Q: The target is thioredoxin from Pezizomycotina: MASSGVHNLQAHNSKADFDSARAETGTLMVVDFFATWCGPCKAIAPQVVKMSSTYPSARFYKIDVDEVPEVAQELSIRAMPTFVLFKDGQEVATVVGANPTALEAAIKQHV

The starting nanobody, numbered sequentially like the target, is: QVQLVESGGGLVQAGGSLRLSCAASGFSVSTRTHAWYRQAPGKEREWVAAILTGNGNTRYADSVKGRFTISRDNAKNTVYLQMNSLKPEDTAVYYCNVIVAISSSKIDYYWGQGTQVTVSA

Structure prediction before any mutation:
Amino acid sequence: MASSGVHNLQAHNSKADFDSARAETGTLMVVDFFATWCGPCKAIAPQVVKMSSTYPSARFYKIDVDEVPEVAQELSIRAMPTFVLFKDGQEVATVVGANPTALEAAIKQHV
Amino acid sequence: QVQLVESGGGLVQAGGSLRLSCAASGFSVSTRTHAWYRQAPGKEREWVAAILTGNGNTRYADSVKGRFTISRDNAKNTVYLQMNSLKPEDTAVYYCNVIVAISSSKIDYYWGQGTQVTVSA
């Protein structure tokens, strides 16, 4: 399934792209911090794709902590997956671990 | 035990060059993502450059692109930051950093003690 709702920020100016995405106003930004070797990250990924379709007004991104270490470090990511939600440049929620129920609740609350 | 020790800082005139070293122990530099950060007086620590695990791709903050180069020497287990065309705004304490997987779903960050770079006008 192609997911137009999940955007990978590991491209070449990822810190700059992350900062630009975070600064956008009016919509919820959902960021999935993951690693390719992280089993729980792989397990929740299909549900995150489904949520991107269910909440099309939210912007969904993922960041590989090994490829974009500067963003992971800035947000002090220590467990994966970790979902950080932003609205109007402000961190509004964090969901640690592969907990799709908690993630969807956080999205509903802030979308 | 993971340890990182920076060296190579000092006083240099604008336009000059310095090479910082980050000697690693307790792991191989070829297997991890390493980064350099800097912190100027009164400012938050900012990311400068990274060299990624695996293929060794490099990434740079916009403020240093074209002037700074991160590299590693696997034989010496050392990561370097070559700083050319230095400007007074590059004055900061420079820290090296490594991300370490501590389990299948967790990471931690290790830092060196920092090395001072001062660029005079």

A: Every structure and effect on binding here is a computed estimate, and none is measured.

Q: How does replacing the binder's Thr33 to Met, Ser103 to Met and Ser105 to Gln look for binding?

A: Very poor: predicted binding deteriorates sharply. In the starting design, Thr33 in CDR1 hydrogen-bonds to the backbone of target Asp66, while CDR3's Ser103 grazes target Trp37 and Ser105 rests against target Pro40. The longer side chains may crowd these sites, but the variant has no reliable pose to show it.

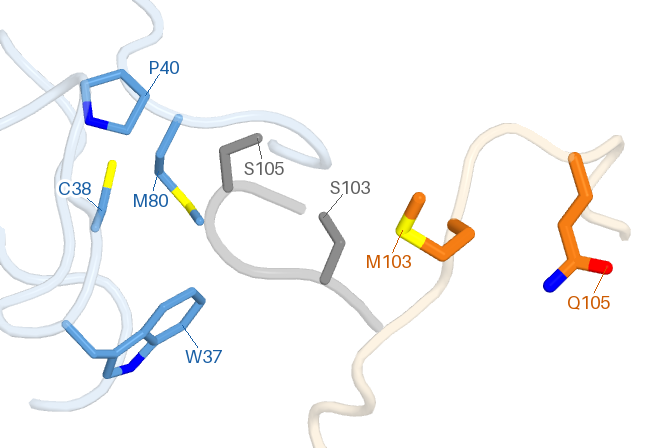
Ser105 to Gln and Ser103 to Met overlaid on the earlier pose near Trp37, Pro40 and Met80, with old side chains gray, new ones orange and target residues blue. Throughout, dashed lines are the polar contacts of just the one model drawn; a bond that most other predictions lack is treated as absent in the text.

Q: Are Thr33 to Val, Ser105 to Thr and Tyr109 to Phe bad news for binding?

A: No, good news: predicted binding improves, and this variant becomes the incumbent. Val33 trades its hydrogen bond for close contact with target Asp66, which also gains a salt bridge from binder Arg32. Thr105 keeps serine's backbone hydrogen bond to target Met80. Phe109 in CDR3 loses the hydroxyl's bonds but still lies against target Gln73, Ile77 and Arg78. The credit cannot be divided among the three.

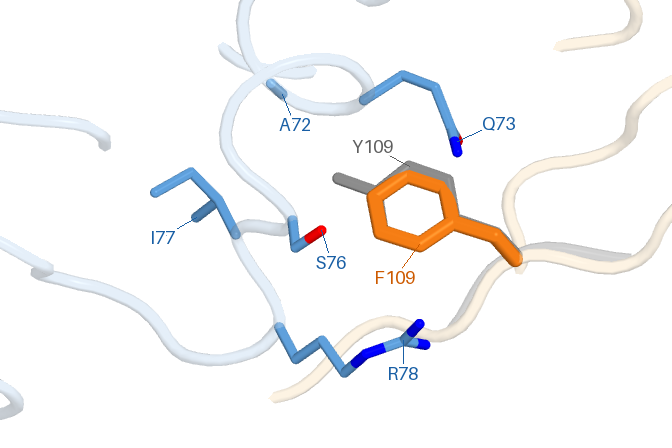
Tyr109 to Phe beside target Ala72, Gln73, Ile77 and Arg78.

Q: Suppose we introduce Arg32 to Phe, Leu52 to Phe and Asn97 to Arg. What happens to binding?

A: It is predicted to fall steeply, with no dependable pose. In the incumbent, Arg32 and CDR2's Leu52 both meet target Asp66, and CDR3's Asn97 only skims target Gln73. Phenylalanine cannot supply Arg32's salt bridge, which may be part of the cost.

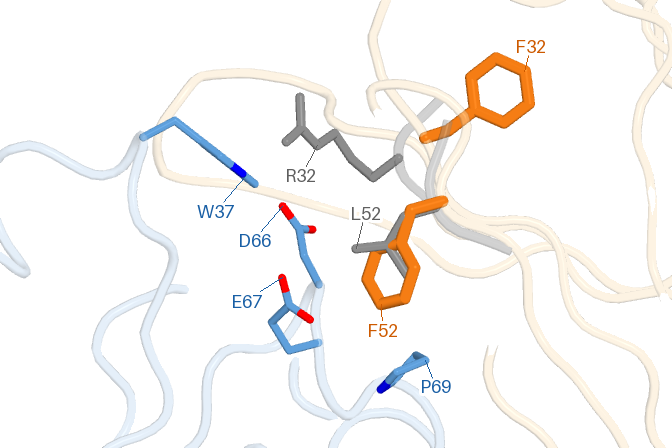
Leu52 to Phe and Arg32 to Phe overlaid on the earlier pose near target Trp37, Asp66 and Glu67.

Q: Would a variant with Ser104 to Asp, Thr105 to Leu and Lys106 to Trp beat the incumbent?

A: Probably not; it is predicted to fall far short. Along this stretch of CDR3, Asp104 stays peripheral, Leu105 keeps threonine's contacts, and Trp106 adds packing against target Arg78 and Ala79. These contacts do not explain the drop.

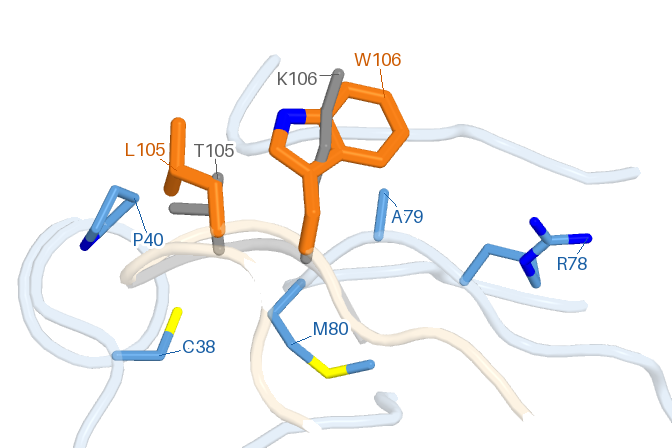
Thr105 to Leu and Lys106 to Trp near target Pro40, Arg78, Ala79 and Met80.

Q: How do Asn97 to Phe, Ile107 to Val and Asp108 to His look?

A: Poor; modelled binding deteriorates. Ile107 in CDR3 nestles among target Trp37, Val65, Ile77, Arg78 and Met80, whereas the shorter valine reaches only Trp37 and Arg78. His108 forfeits the salt bridge to target Arg78. Phe97's new contact with target Gln73 apparently cannot compensate.

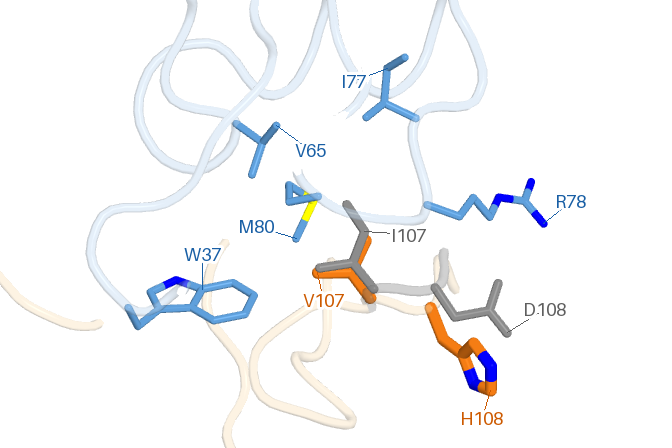
Ile107 to Val and Asp108 to His among target Trp37, Val65, Ile77, Arg78 and Met80.

Q: Are Leu52 to Trp, Ile99 to Thr and Thr105 to Ile bad news?

A: Yes, very bad news in the prediction. Trp52 adds contacts with target Asp66 and Glu67, and Ile105 keeps the old ones. However, the smaller, polar Thr99 in CDR3 nearly lets go of target Pro69, and binder Val33 loses it too. Poorer coverage of that helix proline may contribute.

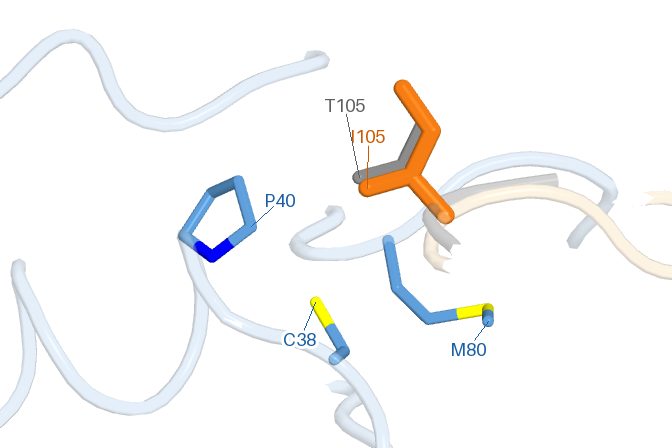
Thr105 to Ile beside target Cys38, Pro40 and Met80.

Q: What happens to binding with Thr31 to Ala, Leu52 to Arg and Asn57 to Lys?

A: Predicted binding increases, making this the incumbent. Where leucine only leaned on target Asp66, Arg52 forms salt bridges with both Asp66 and Glu67. Lys57, also in CDR2, adds another to Glu67, which asparagine did not engage. Position 31 has no steady contact either way, so matching this acidic loop with positive charge is the likely benefit.

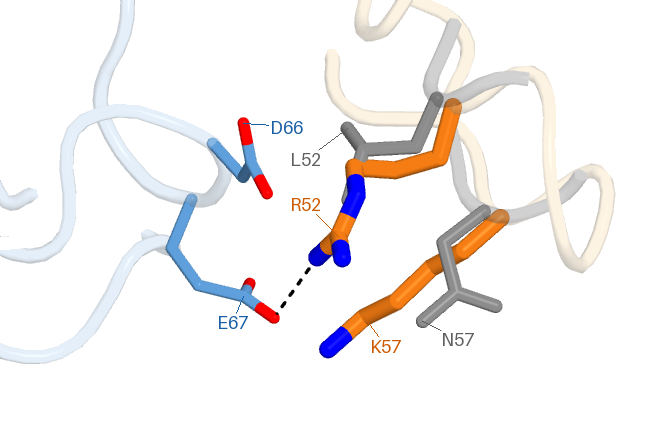
Leu52 to Arg and Asn57 to Lys beside target Asp66 and Glu67.

Q: Would Ala50 to Pro, Arg59 to Lys and Ile99 to Leu together beat the incumbent?

A: Most likely, yes: binding is predicted to improve, and all three carry forward. Pro50 in CDR2 settles against target Pro69, which alanine only brushed, while Leu99 shifts from Pro69 to target Val65. Lys59 retains arginine's salt bridge to target Glu70 and hydrogen bonds to the target backbone at Ala11 and Glu67. Broader nonpolar coverage may explain the gain.

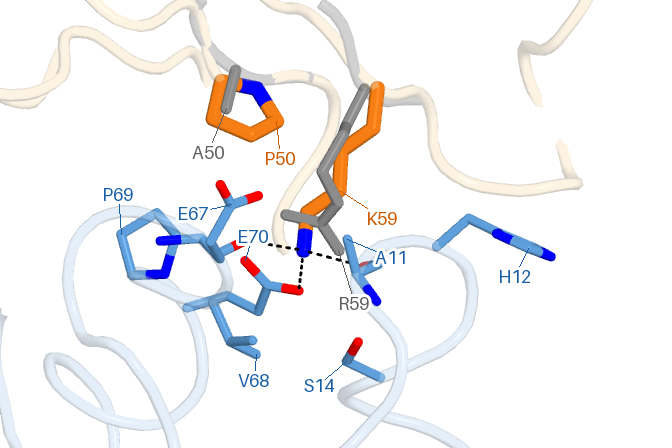
Arg59 to Lys and Ala50 to Pro near target Ala11, Glu67, Pro69 and Glu70.

Q: How do His34 to Tyr, Lys59 to Arg and Lys106 to Glu look?

A: Unremarkable, with predicted binding about unchanged, so the incumbent stays. Position 34 in CDR1 has no steady target contact, and 106 stays marginal despite its reversed charge. Arg59 still pairs with target Glu70, suggesting that either basic residue serves.

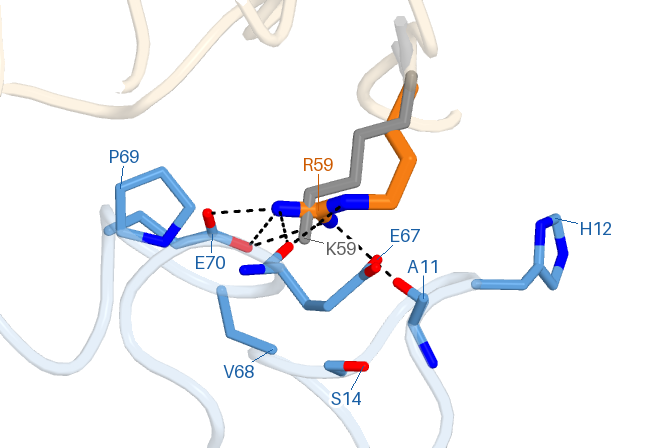
Lys59 to Arg near target Ala11, Glu67 and Glu70.

Q: Are Arg32 to Tyr, Ser104 to Leu and Thr105 to Gly bad news?

A: Yes, predicted binding suffers badly. Tyr32 still touches target Trp37 and Asp66 but offers no salt bridge, and Leu104 loses serine's faint contacts. Gly105 keeps the backbone bond to target Met80 but has no side chain to lay against Pro40, and may loosen the loop.

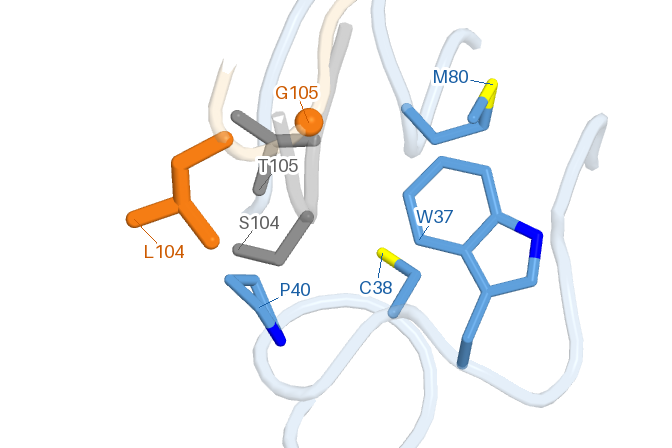
Thr105 to Gly and Ser104 to Leu near target Trp37, Pro40 and Met80.

Q: Suppose we make Arg32 to Asn, Leu99 to Ile and Thr105 to Ile. What happens?

A: Computed binding decreases. Asn32 hydrogen-bonds to target Asp66 but no longer covers Trp37, and Asp66 loses its salt bridges to both binder positions 32 and 52, a plausible cost. Ile99 returns from target Val65 to Pro69, and Ile105 keeps threonine's contacts.

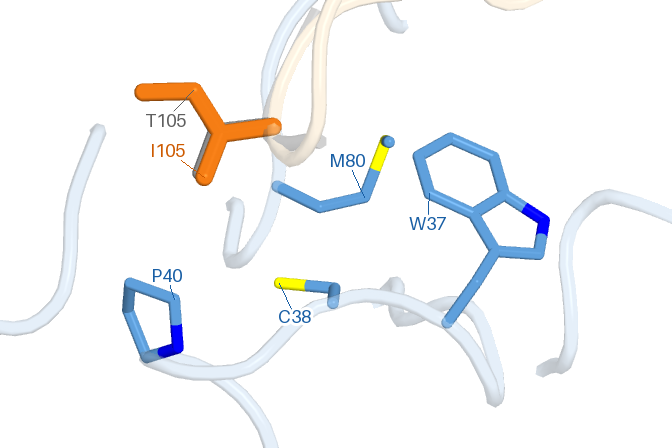
Thr105 to Ile near target Trp37, Pro40 and Met80.

Q: Would a variant with Arg32 to Lys, Asn97 to Asp and Phe109 to Ser beat the incumbent?

A: Probably not; the prediction puts it far behind. Lys32 keeps the charge and touches target Trp37, yet misses Asp66, so arginine's reach or shape may matter. Ser109 gives up the ring's packing against target Ala72 and Gln73. Asp97 gains a hydrogen bond to Gln73, seemingly too little in return.

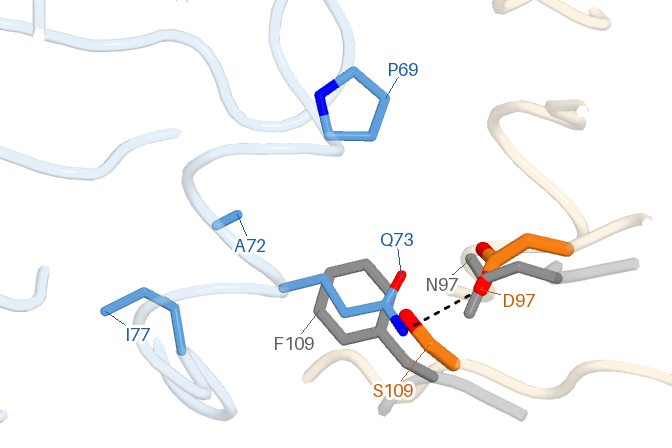
Phe109 to Ser and Asn97 to Asp near target Pro69, Ala72 and Gln73.

Q: How do Lys59 to Arg, Leu99 to Arg and Lys106 to Arg look?

A: Poor; binding is expected to deteriorate. Arg59 preserves lysine's bonds and Arg106 remains marginal. Arg99 leaves target Val65 to hydrogen-bond with Gln73 and the Ile77 backbone, while binder Ile107 loses its packing against target Ile77 and Arg78. A long, charged side chain may disturb this nonpolar cluster.

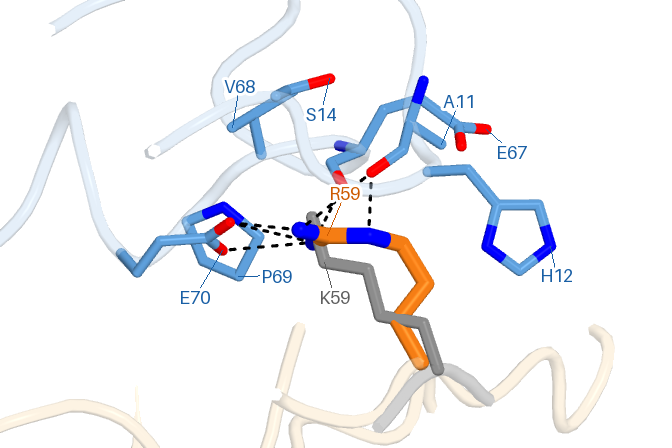
Lys59 to Arg beside target Ala11, Glu67 and Glu70.

Q: Are Leu99 to Thr, Thr105 to Trp and Asp108 to Gln bad news?

A: Yes, the predicted loss is large. Thr99 abandons target Val65, and neutral Gln108 cannot form the salt bridge to target Arg78. Trp105 adds contact with target Ala79, but that apparently does not offset the losses.

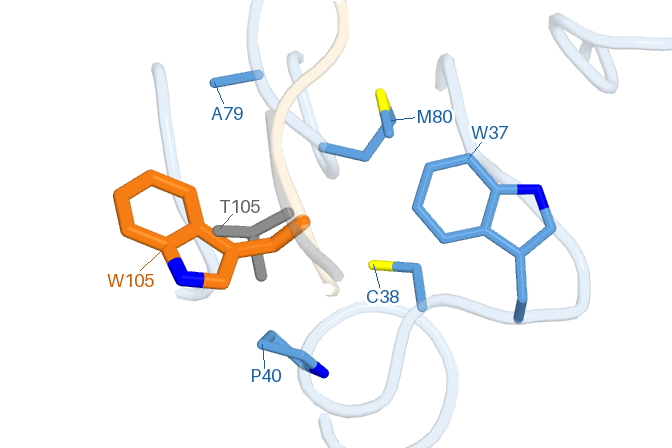
Thr105 to Trp near target Pro40, Ala79 and Met80.

Q: What happens with Lys57 to Arg, Lys59 to Ile and Thr105 to Met?

A: Predicted binding decreases sharply. Arg57 still pairs with target Glu67, and Met105 keeps the old contacts. Ile59, however, loses the salt bridge to target Glu70 and both hydrogen bonds, and binder Arg52 loses its bridge to target Asp66. The thinner charge network is a likely cause.

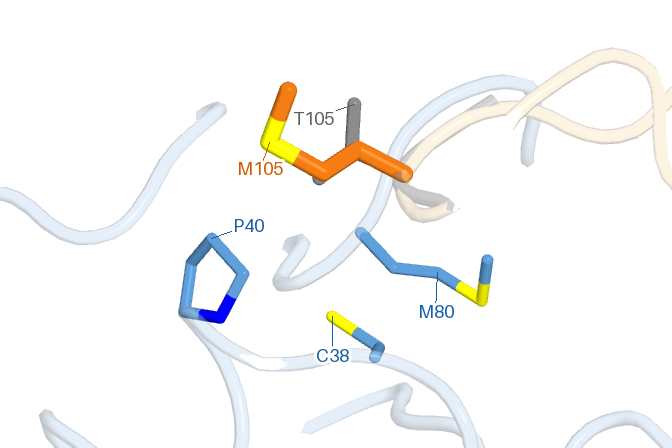
Thr105 to Met beside target Cys38, Pro40 and Met80.

Q: Would Thr105 to Ser, Ile107 to Leu and Phe109 to Arg beat the incumbent?

A: Probably not; modelled binding falls short. Ser105 keeps the same contacts, but Leu107 misses target Trp37 and Ile77, suggesting that isoleucine's branching fits better. Arg109 hydrogen-bonds to target Gln73 and nearby backbone, though it loses the ring's packing against Ala72.

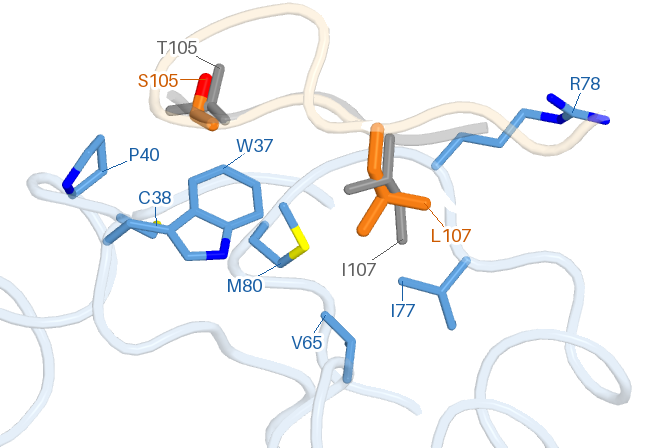
Ile107 to Leu and Thr105 to Ser near target Trp37, Pro40, Val65, Ile77 and Met80.

Q: How do Arg52 to Tyr, Leu99 to Tyr and Ile107 to His look?

A: Very poor; predicted binding deteriorates greatly. Tyr52 substitutes hydrogen bonds for the salt bridges to target Asp66 and Glu67. Tyr99 adds contacts with target Ala72 and Ile77, but the polar His107 packs against only target Trp37 and Met80. Lost charge pairing and a poorly filled pocket could both contribute.

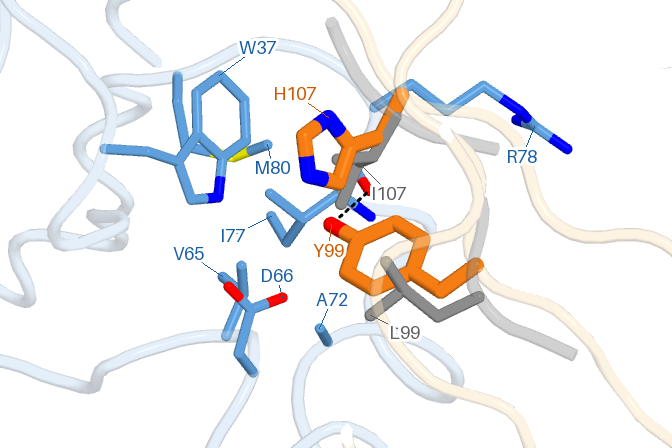
Ile107 to His and Leu99 to Tyr among target Trp37, Val65, Ala72, Ile77 and Met80.

Q: Are Ser103 to Val, Thr105 to Asn and Ile107 to Phe bad news?

A: Yes, predicted binding weakens. Val103 stays peripheral, Asn105 preserves threonine's contacts, and Phe107 keeps all of isoleucine's partners while adding target Ala72. The contacts leave this result unexplained.

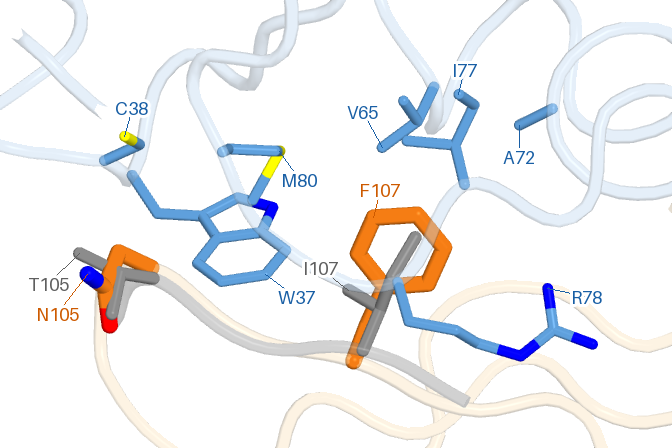
Ile107 to Phe and Thr105 to Asn near target Trp37, Val65, Ala72, Ile77 and Met80.

Q: Which design is best overall?

A: The incumbent, which has a confident modelled interface and is predicted to bind far better than the start. It carries Thr31 to Ala, Thr33 to Val, Ala50 to Pro, Leu52 to Arg, Asn57 to Lys, Arg59 to Lys, Ile99 to Leu, Ser105 to Thr and Tyr109 to Phe.

Its sequence is: QVQLVESGGGLVQAGGSLRLSCAASGFSVSARVHAWYRQAPGKEREWVAPIRTGNGKTKYADSVKGRFTISRDNAKNTVYLQMNSLKPEDTAVYYCNVLVAISSTKIDFYWGQGTQVTVSA

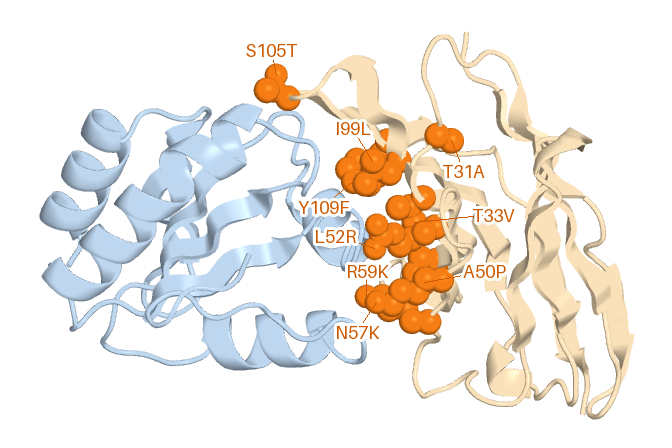
The whole final complex, with the target pale blue, the binder pale orange and side chains that differ from the start as orange spheres.

Q: What does this target want from a binder?

A: The predictions favor positive charge facing the target's Asp66, Glu67 and Glu70, supplied by the binder's Arg32, Arg52, Lys57 and a lysine or arginine at 59. Binder Asp108 supplies the opposite charge for target Arg78.

They also favor well-fitted nonpolar side chains: Ile107 in the pocket lined by target Trp37, Val65, Ile77 and Met80, Leu99 against Val65, Val33 and Pro50 against Pro69, and Phe109 along the helix at Ala72 and Gln73. Binder positions 105 and 107 hydrogen-bond backbone to backbone with target Met80 and Arg78, and a small threonine or serine appears to suit 105.

They argue against removing those charges, replacing Ile107, putting polar residues at 99, or adding bulk at 105, even when new contacts appear. Because replacements always come in groups, each single-position preference remains an inference.